Client: My target is a CesT family type III secretion system chaperone from Aeromonas: MDIYQKIVAELSVEPLAFDENGVCTFEIQRAAEEASAPFVVNIVAQPDEMALVLSVTTASDLPERLSRELFLRFGAHALAPLRHGYGVGIYPGTERVSFFSRIALGSYRPQQIRESLADLLEKAHEWEASLSQDEQTPHVTNSEMGAGQNIRV

My starting design is this nanobody: QVQLVESGGGMVQPGGSLRLSCAASGFTFSDHKMSWVRRAPGKGPEWVSYISPDSGTTDYADSVKGRFTISRDNAKNTLYLQMNSLKPEDTALYYCARVVEGLDDYWILIWGQGTQVTVSS

The predicted pose of the binder on its target:
Amino acid sequence: MDIYQKIVAELSVEPLAFDENGVCTFEIQRAAEEASAPFVVNIVAQPDEMALVLSVTTASDLPERLSRELFLRFGAHALAPLRHGYGVGIYPGTERVSFFSRIALGSYRPQQIRESLADLLEKAHEWEASLSQDEQTPHVTNSEMGAGQNIRV
Amino acid sequence: QVQLVESGGGMVQPGGSLRLSCAASGFTFSDHKMSWVRRAPGKGPEWVSYISPDSGTTDYADSVKGRFTISRDNAKNTLYLQMNSLKPEDTALYYCARVVEGLDDYWILIWGQGTQVTVSS
């Protein structure tokens, strides 16, 4: 079993599989919130860089018009944590927010992927909760949201 | 290779009924919690129902409670969803999902390709 398969096996008692592109995809939800929408998890193997990328994509689309408060929350996520923490973006081809982190294999600690996934899930849940609050808040104009959209990981 | 193949979808008028089936292979079906999840057009996934391995425990989303019934036949490796009193808001792609316990508080869902249910006049 290669190193990527060994790492992913820490998430589940049953094997999770990588596809031909080196991507392992599954959905995840809280057991206690059975009525909640699941989040999508992607784990991308990067053998040339001796790393993997773990991402959690939220279930809800961005609202058509963003409130100032929601825009500022997105901006806050985009700046913290820096290069060595998590990142945030819009999952390509969707209007959904994705939280991601990179795990270097050379310093990998047992159970690190479980810890990283738990951290990303916490961020994703906080984001989903903020969308519900935002629907009751007056939206902001596009000019007020411009700066945060250019942040890269 | 784990496979979940949903069937039984189609077009039906409001108030009608459909029965969805899910044929499972590549794992020991009788050992796993199973679930139905749906995705309406333009929406994210919504959990519908859950059944324990021995059928002793079932649960349903509030939106379908009393109208939908989940069941399983472990001898045939098949999961079912009986949908009665269908409404237009039940229109969605319905997925059969194998529930795998992952993190302490979380279920990991492995699901199939889905079967389309359309409820319209």
């Amino acid at each position: 079993m290669d190193i990527y398969q060994k790492i992913v096996a820490e998430l589940s008692v049953e094997p999770l599989a990588f596809d031909e592109n080196g991507v392992c995809t599954f959905e995840i939800q809280r057991a206690a919130e059975e009525a909640s929408a699941p989040f999508v998890v992607n784990i991308v193997a990067q053998p040339d860089e001796m790393a993997l990328v773990l991402s959690v994509t939220t279930a809800s689309d961005l609202p058509e018009r963003l409130s100032r408060e929601l825009f500022l929350r997105f901006g806050a996520h985009a700046l913290a944590p820096l290069r060595h923490g998590y990142g945030v973006g819009i999952y390509p081809g969707t209007e959904r927010v994705s939280f991601f982190s990179r795990i270097a294999l050379g310093s990998y600690r047992p159970q690190q992927i479980r810890e990283s996934l738990a951290d990303l899930l916490e961020k994703a849940h906080e984001w989903e909760a903020s969308l519900s609050q935002d629907e009751q808040t007056p939206h902001v104009t596009n000019s007020e949201m411009g700066a945060g959209q250019n942040i890269r990981v | 290779q784990v496979q979940l193949v949903e069937s039984g979808g189609g077009m039906v008028q409001p108030g009608g009924s459909l029965r969805l089936s899910c044929a499972a292979s590549g794992f020991t079906f009788s050992d796993h919690k199973m679930s139905w999840v749906r995705r309406a057009p333009g929406k994210g996934p919504e959990w519908v129902s859950y059944i324990s391995p021995d059928s002793g425990t079932t649960d349903y989303a509030d939106s379908v409670k009393g109208r939908f019934t989940i069941s399983r036949d472990n001898a045939k490796n098949t999961l079912y969803l009986q949908m009665n009193s269908l409404k237009p808001e039940d229109t969605a792609l319905y997925y059969c999902a194998r529930v795998v316990e992952g993190l302490d508080d979380y279920w990991i869902l492995i699901w199939g390709q889905g079967t389309q249910v359309t409820v319209s006049s």

How does it sit on the target?

Consultant: Every structure and change in binding here is computed, with nothing measured. Numbering runs sequentially along each chain.

The binder's CDR3 lies along a target strand and the adjoining loop, with Asp105, Trp107 and Leu109 making backbone hydrogen bonds to target Ala31, Gln29 and Glu27. Binder Tyr106 and Ile108 rest against that strand, while Leu103 and Asp104 meet a target helix at Arg114. Binder His32 and Arg98 engage target Glu14, and framework residues Pro45, Trp47 and Trp111 extend the interface.

Client: In which direction do Leu103Asp, Tyr106Ser and Trp107Gln together push binding?

Consultant: Sharply downward, by prediction. In the starting design, Leu103 contacts target Arg114 and Leu117, Tyr106 lies against target Ile28, Gln29, Arg30 and Leu121, and Trp107 covers target Ala31 and Glu34. The candidate has no reliable pose. Making three large nonpolar surfaces polar probably costs packing, though the blame can't be divided.

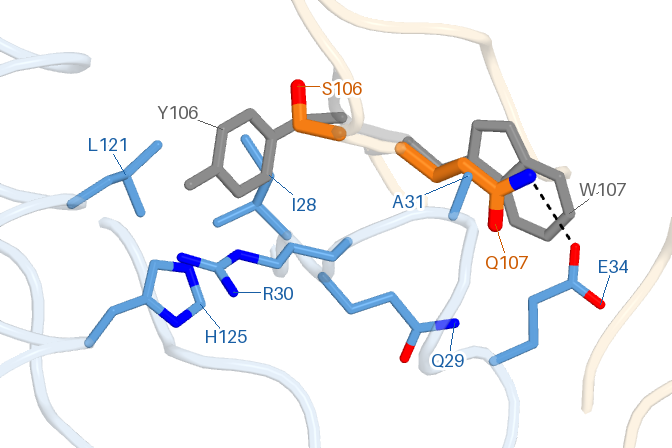
Tyr106Ser and Trp107Gln, with old side chains gray, new ones orange and target residues blue, including Ile28, Glu34 and His125. Each close-up shows one of several predicted models, with close polar atoms joined by dashes; some don't hold up in repeat predictions, and the text doesn't count them.

Client: Is binding enhanced by Tyr106Glu, Ile108Glu and Ile110Val?

Consultant: No, predicted binding is diminished. Ile108 normally sits against target Phe26 and Ile28, while Ile110 only grazes target Leu16 and Phe26. The new contacts are uncertain, but glutamates at 106 and 108 would put charge against nonpolar side chains, where shedding water is costly.

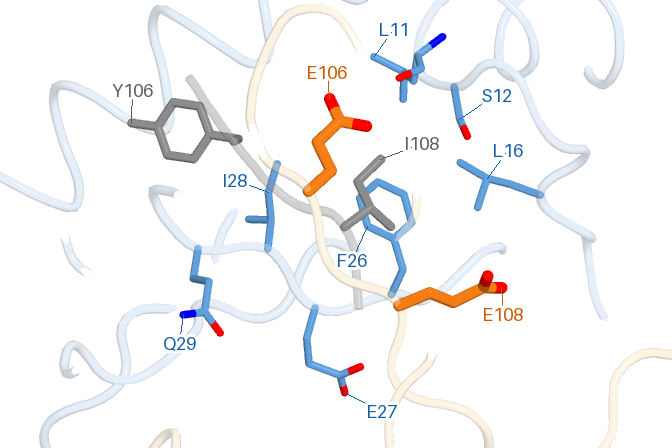
Tyr106Glu and Ile108Glu laid onto the earlier pose, near target Leu16, Phe26 and Ile28.

Client: Is binding preserved with Trp107Arg alone?

Consultant: No, it's predicted to be reduced. Arginine could in principle keep the backbone bond to target Gln29, yet the candidate can't be placed with confidence. That suggests the broad tryptophan ring over target Ala31 and Glu34 matters more than a positive charge near that glutamate.

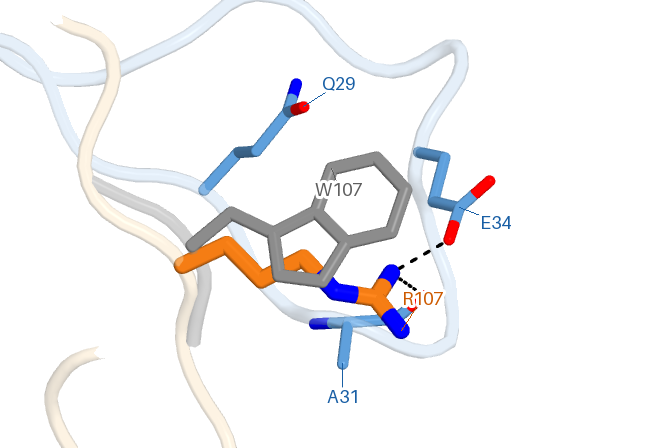
Trp107Arg beside target Gln29, Ala31 and Glu34.

Client: Which way do Glu101Arg and Tyr106His move binding?

Consultant: Downward, in the model. Glu101 only brushes target Ser12 and Val13, whereas Tyr106 packs extensively and hydrogen-bonds to target His125. A smaller, more polar ring may fill that site poorly, but with two edits and no dependable pose, that is tentative.

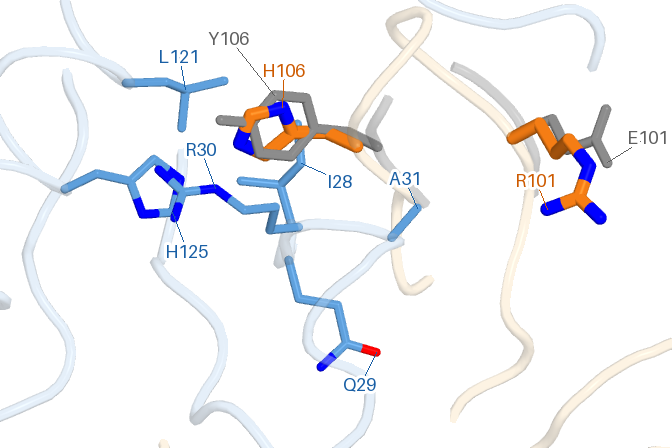
Tyr106His and Glu101Arg, with target Ile28, Leu121 and His125.

Client: Do Gly102Val and Tyr106Asp enhance binding?

Consultant: No, it's expected to weaken, and the pose is unresolved. Gly102 lies at the fringe of target Leu11 and Arg114, where valine could crowd the loop or restrict its bending. Aspartate also lacks the ring that Tyr106 lays against target Ile28 and Leu121. Either edit could be responsible.

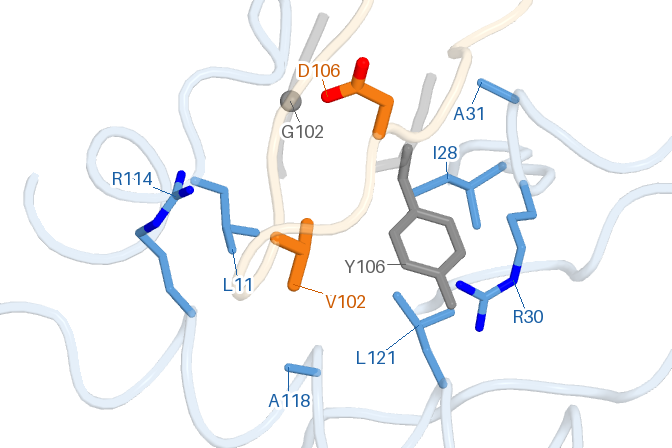
Tyr106Asp and Gly102Val near target Leu11, Ile28, Arg114 and Leu121.

Client: Does binding hold up with His32Lys, Tyr106Asp and Leu109Arg?

Consultant: No, the computed loss is large. These edits disturb His32's hydrogen bond to target Glu14, the tyrosine site, and Leu109's packing against target Glu27 and Pro38. Positive charges near those glutamates look plausible, but no trustworthy pose emerges to show any pairing.

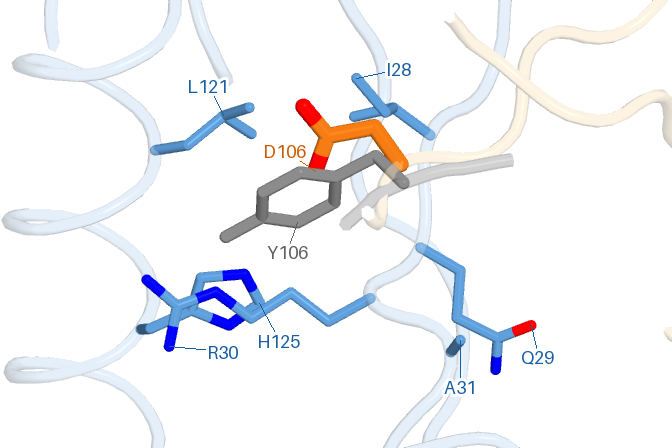
Tyr106Asp among target Ile28, Arg30, Leu121 and His125.

Client: In which direction does Leu103Pro push binding?

Consultant: Upward, by prediction, making this the running best. Leucine contacts target Arg114 and Leu117; proline keeps Arg114 and trades Leu117 for Leu11. Binder Val100 also gains contact with target Glu14. Proline restricts the backbone, so it may hold CDR3 in a shape that suits these helices.

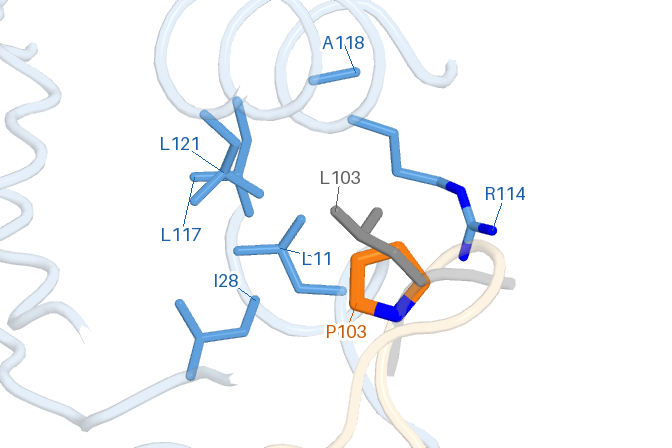
Leu103Pro near target Leu11, Arg114 and Leu117.

Client: Building on that, is binding enhanced by Pro103Asn and Tyr106Phe?

Consultant: No, modelled binding is greatly diminished, with no settled pose. Asparagine removes the rigid ring beside target Leu11 and Arg114. Phenylalanine stays aromatic but lacks the hydroxyl of Tyr106, a residue now hydrogen-bonded to target Arg30 and His125. Both losses may contribute.

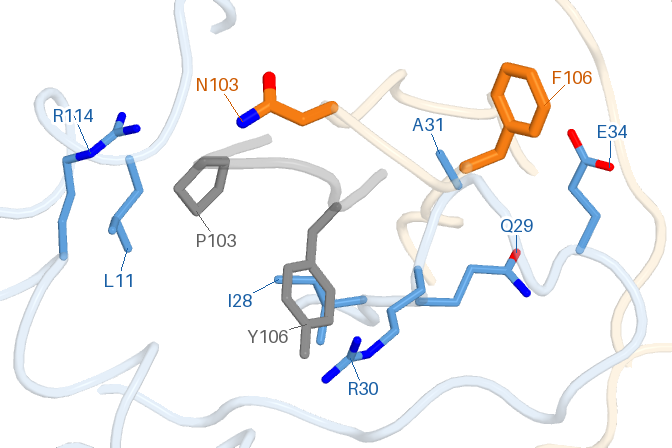
Tyr106Phe and Pro103Asn laid onto the earlier pose, near target Leu11, Arg30 and Arg114.

Client: Is binding preserved with Asp59Trp, Tyr106Asp and Leu109Asp?

Consultant: No, it's predicted to fall steeply. Asp59 has no consistent partner in the running best, but Tyr106 fills its site and Leu109 rests against target Glu27, Gln29 and Pro38. The candidate's placement is uncertain. The aspartates probably sacrifice packing, and Asp109 may repel target Glu27.

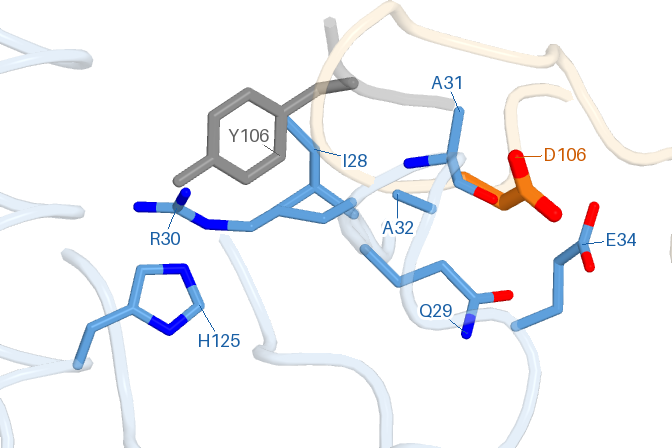
Tyr106Asp laid onto the earlier pose, near target Ile28, Arg30 and His125.

Client: Where does Ile108Trp alone take binding?

Consultant: Far downward, in the prediction. Isoleucine fits against target Phe26 and Ile28, while tryptophan leaves no convincing pose. Both are hydrophobic, so size and shape are the likely problem: a bulky ring could pry apart the paired backbones.

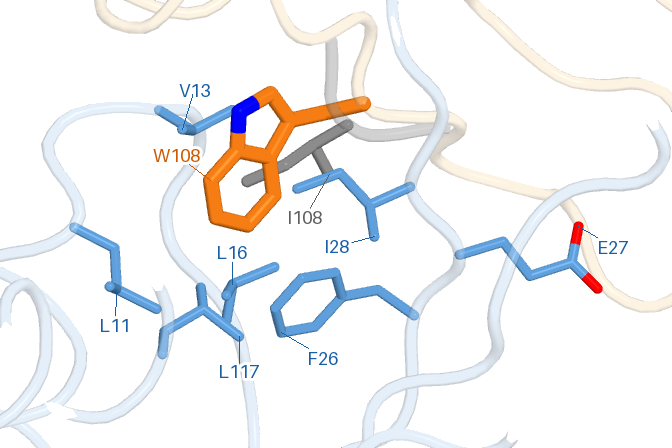
Ile108Trp near target Leu16, Phe26 and Ile28.

Client: Do Lys33Arg and Pro103Leu enhance binding?

Consultant: No, computed binding is diminished. Neither residue at binder position 33 has a stable target contact. Leu103 returns to target Arg114 and Leu117, and binder Pro45 loses contact with target Pro38. This agrees with the earlier preference for proline, although Arg33 may also matter.

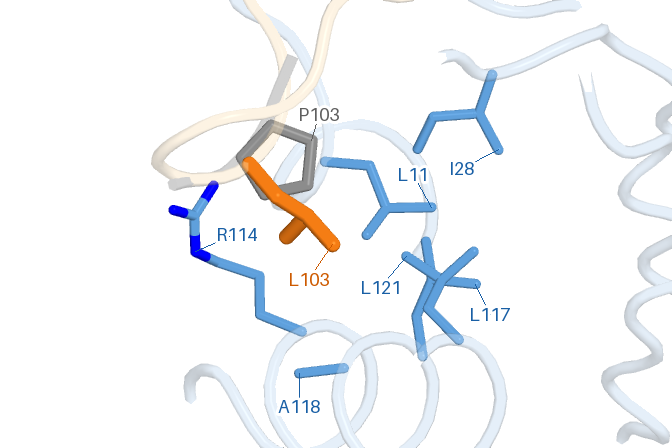
Pro103Leu near target Leu11, Arg114 and Leu117.

Client: Is binding preserved with His32Tyr and Val100Leu?

Consultant: Preserved and improved, by prediction, so both join Pro103 in the running best. His32 no longer has a steady contact at this stage, whereas Tyr32 both hydrogen-bonds to target Glu14 and lies against it. Leu100 keeps valine's contact with that glutamate. The longer side chains may enclose it better, though neither edit is tested alone.

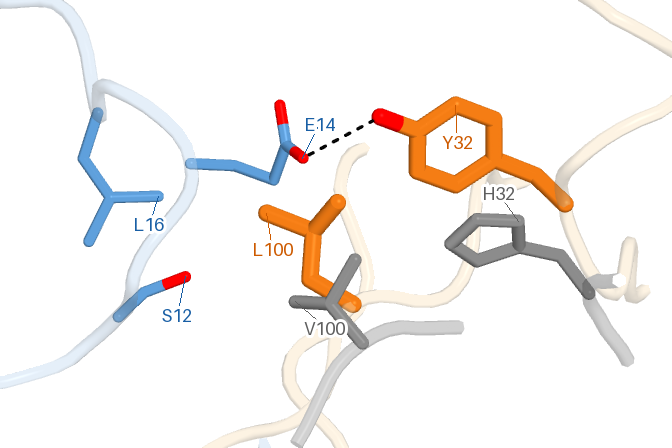
Val100Leu and His32Tyr near target Ser12, Glu14 and Leu16.

Client: In which direction does Glu101Gln push binding?

Consultant: Nowhere; predicted binding stays about level, so the edit isn't kept. Glu101 only skims target Leu11 and Ser12, while Gln101 gains a hydrogen bond to Ser12 involving the backbone. Such a bond may merely replace one with water.

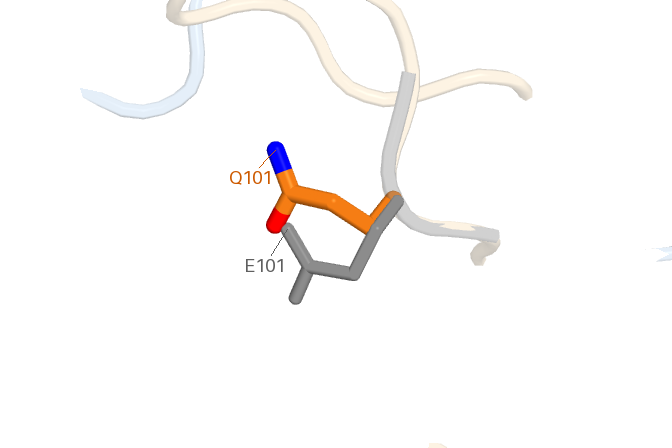
Glu101Gln, with no target residue close enough to be drawn.

Client: Is binding enhanced by Tyr50Leu and Tyr106Trp?

Consultant: No, it's diminished in the model. Binder position 50 has no persistent contact before or after. Trp106 retains tyrosine's packing and adds target Phe39, but loses the hydrogen bonds to target Arg30 and His125. Extra surface seemingly doesn't repay that loss.

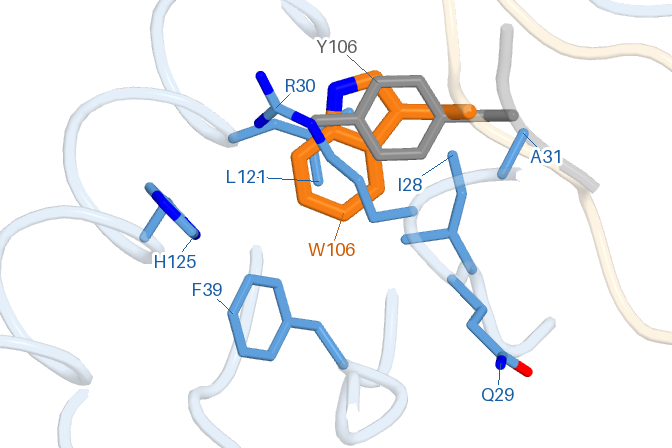
Tyr106Trp near target Arg30, Phe39, Leu121 and His125.

Client: Is binding maintained when Tyr106Trp is paired with Pro103Leu?

Consultant: No, it's expected to drop. Trp106 touches target Phe39 and His125 but again lacks tyrosine's hydrogen bonds. Pro103's packing against target Arg114 gives way to glancing leucine contacts. Binder Tyr32 and Ile108 also lose packing against target Glu14 and Leu16, respectively, suggesting a wider shift in fit.

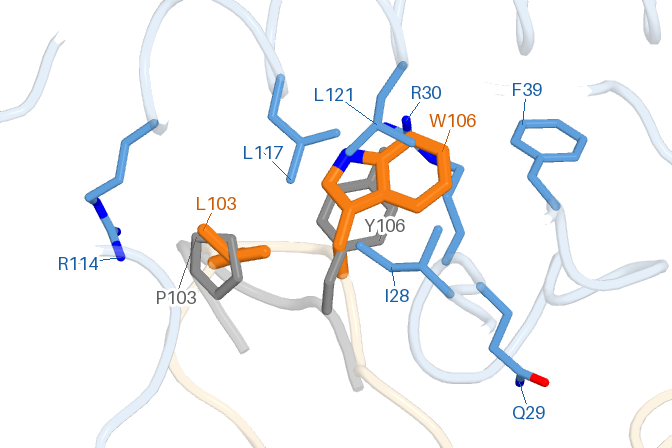
Tyr106Trp and Pro103Leu near target Ile28, Phe39, Arg114 and Leu121.

Client: Which way do Thr57Ser, Glu101Gln and Asp105Gly push binding?

Consultant: Upward, by prediction, and all three are kept. Binder position 57 has no regular contact either way, and Gln101 again bonds to target Ser12. Gly105 preserves aspartate's backbone bond to target Ala31, while binder Leu109 loses contact with target Gln29. These contacts don't explain the gain. Since Glu101Gln alone changes little, the other edits or the combination presumably matter.

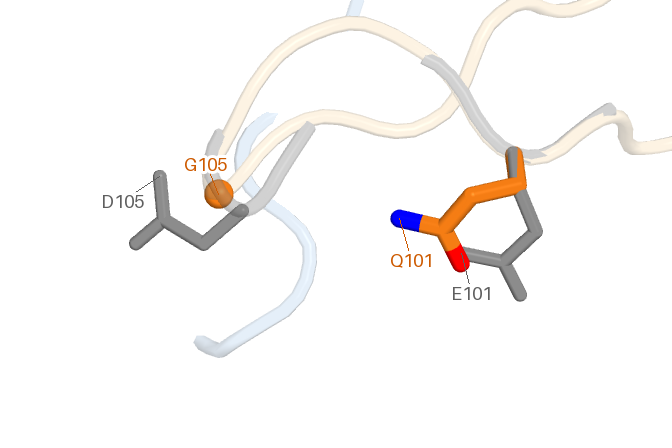
Asp105Gly and Glu101Gln, with no target residue near enough to be drawn.

Client: Which design is best overall?

Consultant: That candidate, with this sequence: QVQLVESGGGMVQPGGSLRLSCAASGFTFSDYKMSWVRRAPGKGPEWVSYISPDSGSTDYADSVKGRFTISRDNAKNTLYLQMNSLKPEDTALYYCARVLQGPDGYWILIWGQGTQVTVSS

It carries His32Tyr, Thr57Ser, Val100Leu, Glu101Gln, Leu103Pro and Asp105Gly. Its predicted binding is far better than the starting design's, with moderate confidence in the interface.

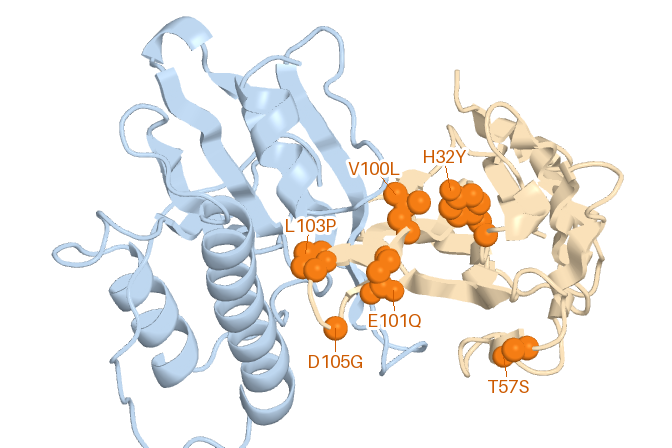
The whole final complex, with the target pale blue, the binder pale orange and side chains that differ from the start as orange spheres.

Client: So what does this target want from a binder?

Consultant: The predictions favor a CDR3 whose backbone pairs with target Glu27, Gln29 and Ala31 through binder positions 109, 107 and 105. Glycine suffices at 105. Single edits support tryptophan over arginine at 107, and compact isoleucine over tryptophan at 108. Tyrosine at 106 offers both packing and a hydrogen bond to target His125. Every candidate replacing it or Leu109 fares worse, though always with other edits present.

Around that core, the predictions favor binder Pro103, with Asp104 forming a salt bridge to target Arg114, and binder Tyr32 with Leu100 against target Glu14. In the final model, binder Arg39, Pro45, Tyr95 and Trp111 surround target Glu27, while binder Lys33, Trp47 and Tyr50 meet target Glu34, though no edit isolates their value.

The predictions argue against charged side chains at binder positions 106 to 109, extra bulk at 108, and giving up tyrosine's hydrogen bonding at 106 for a larger ring.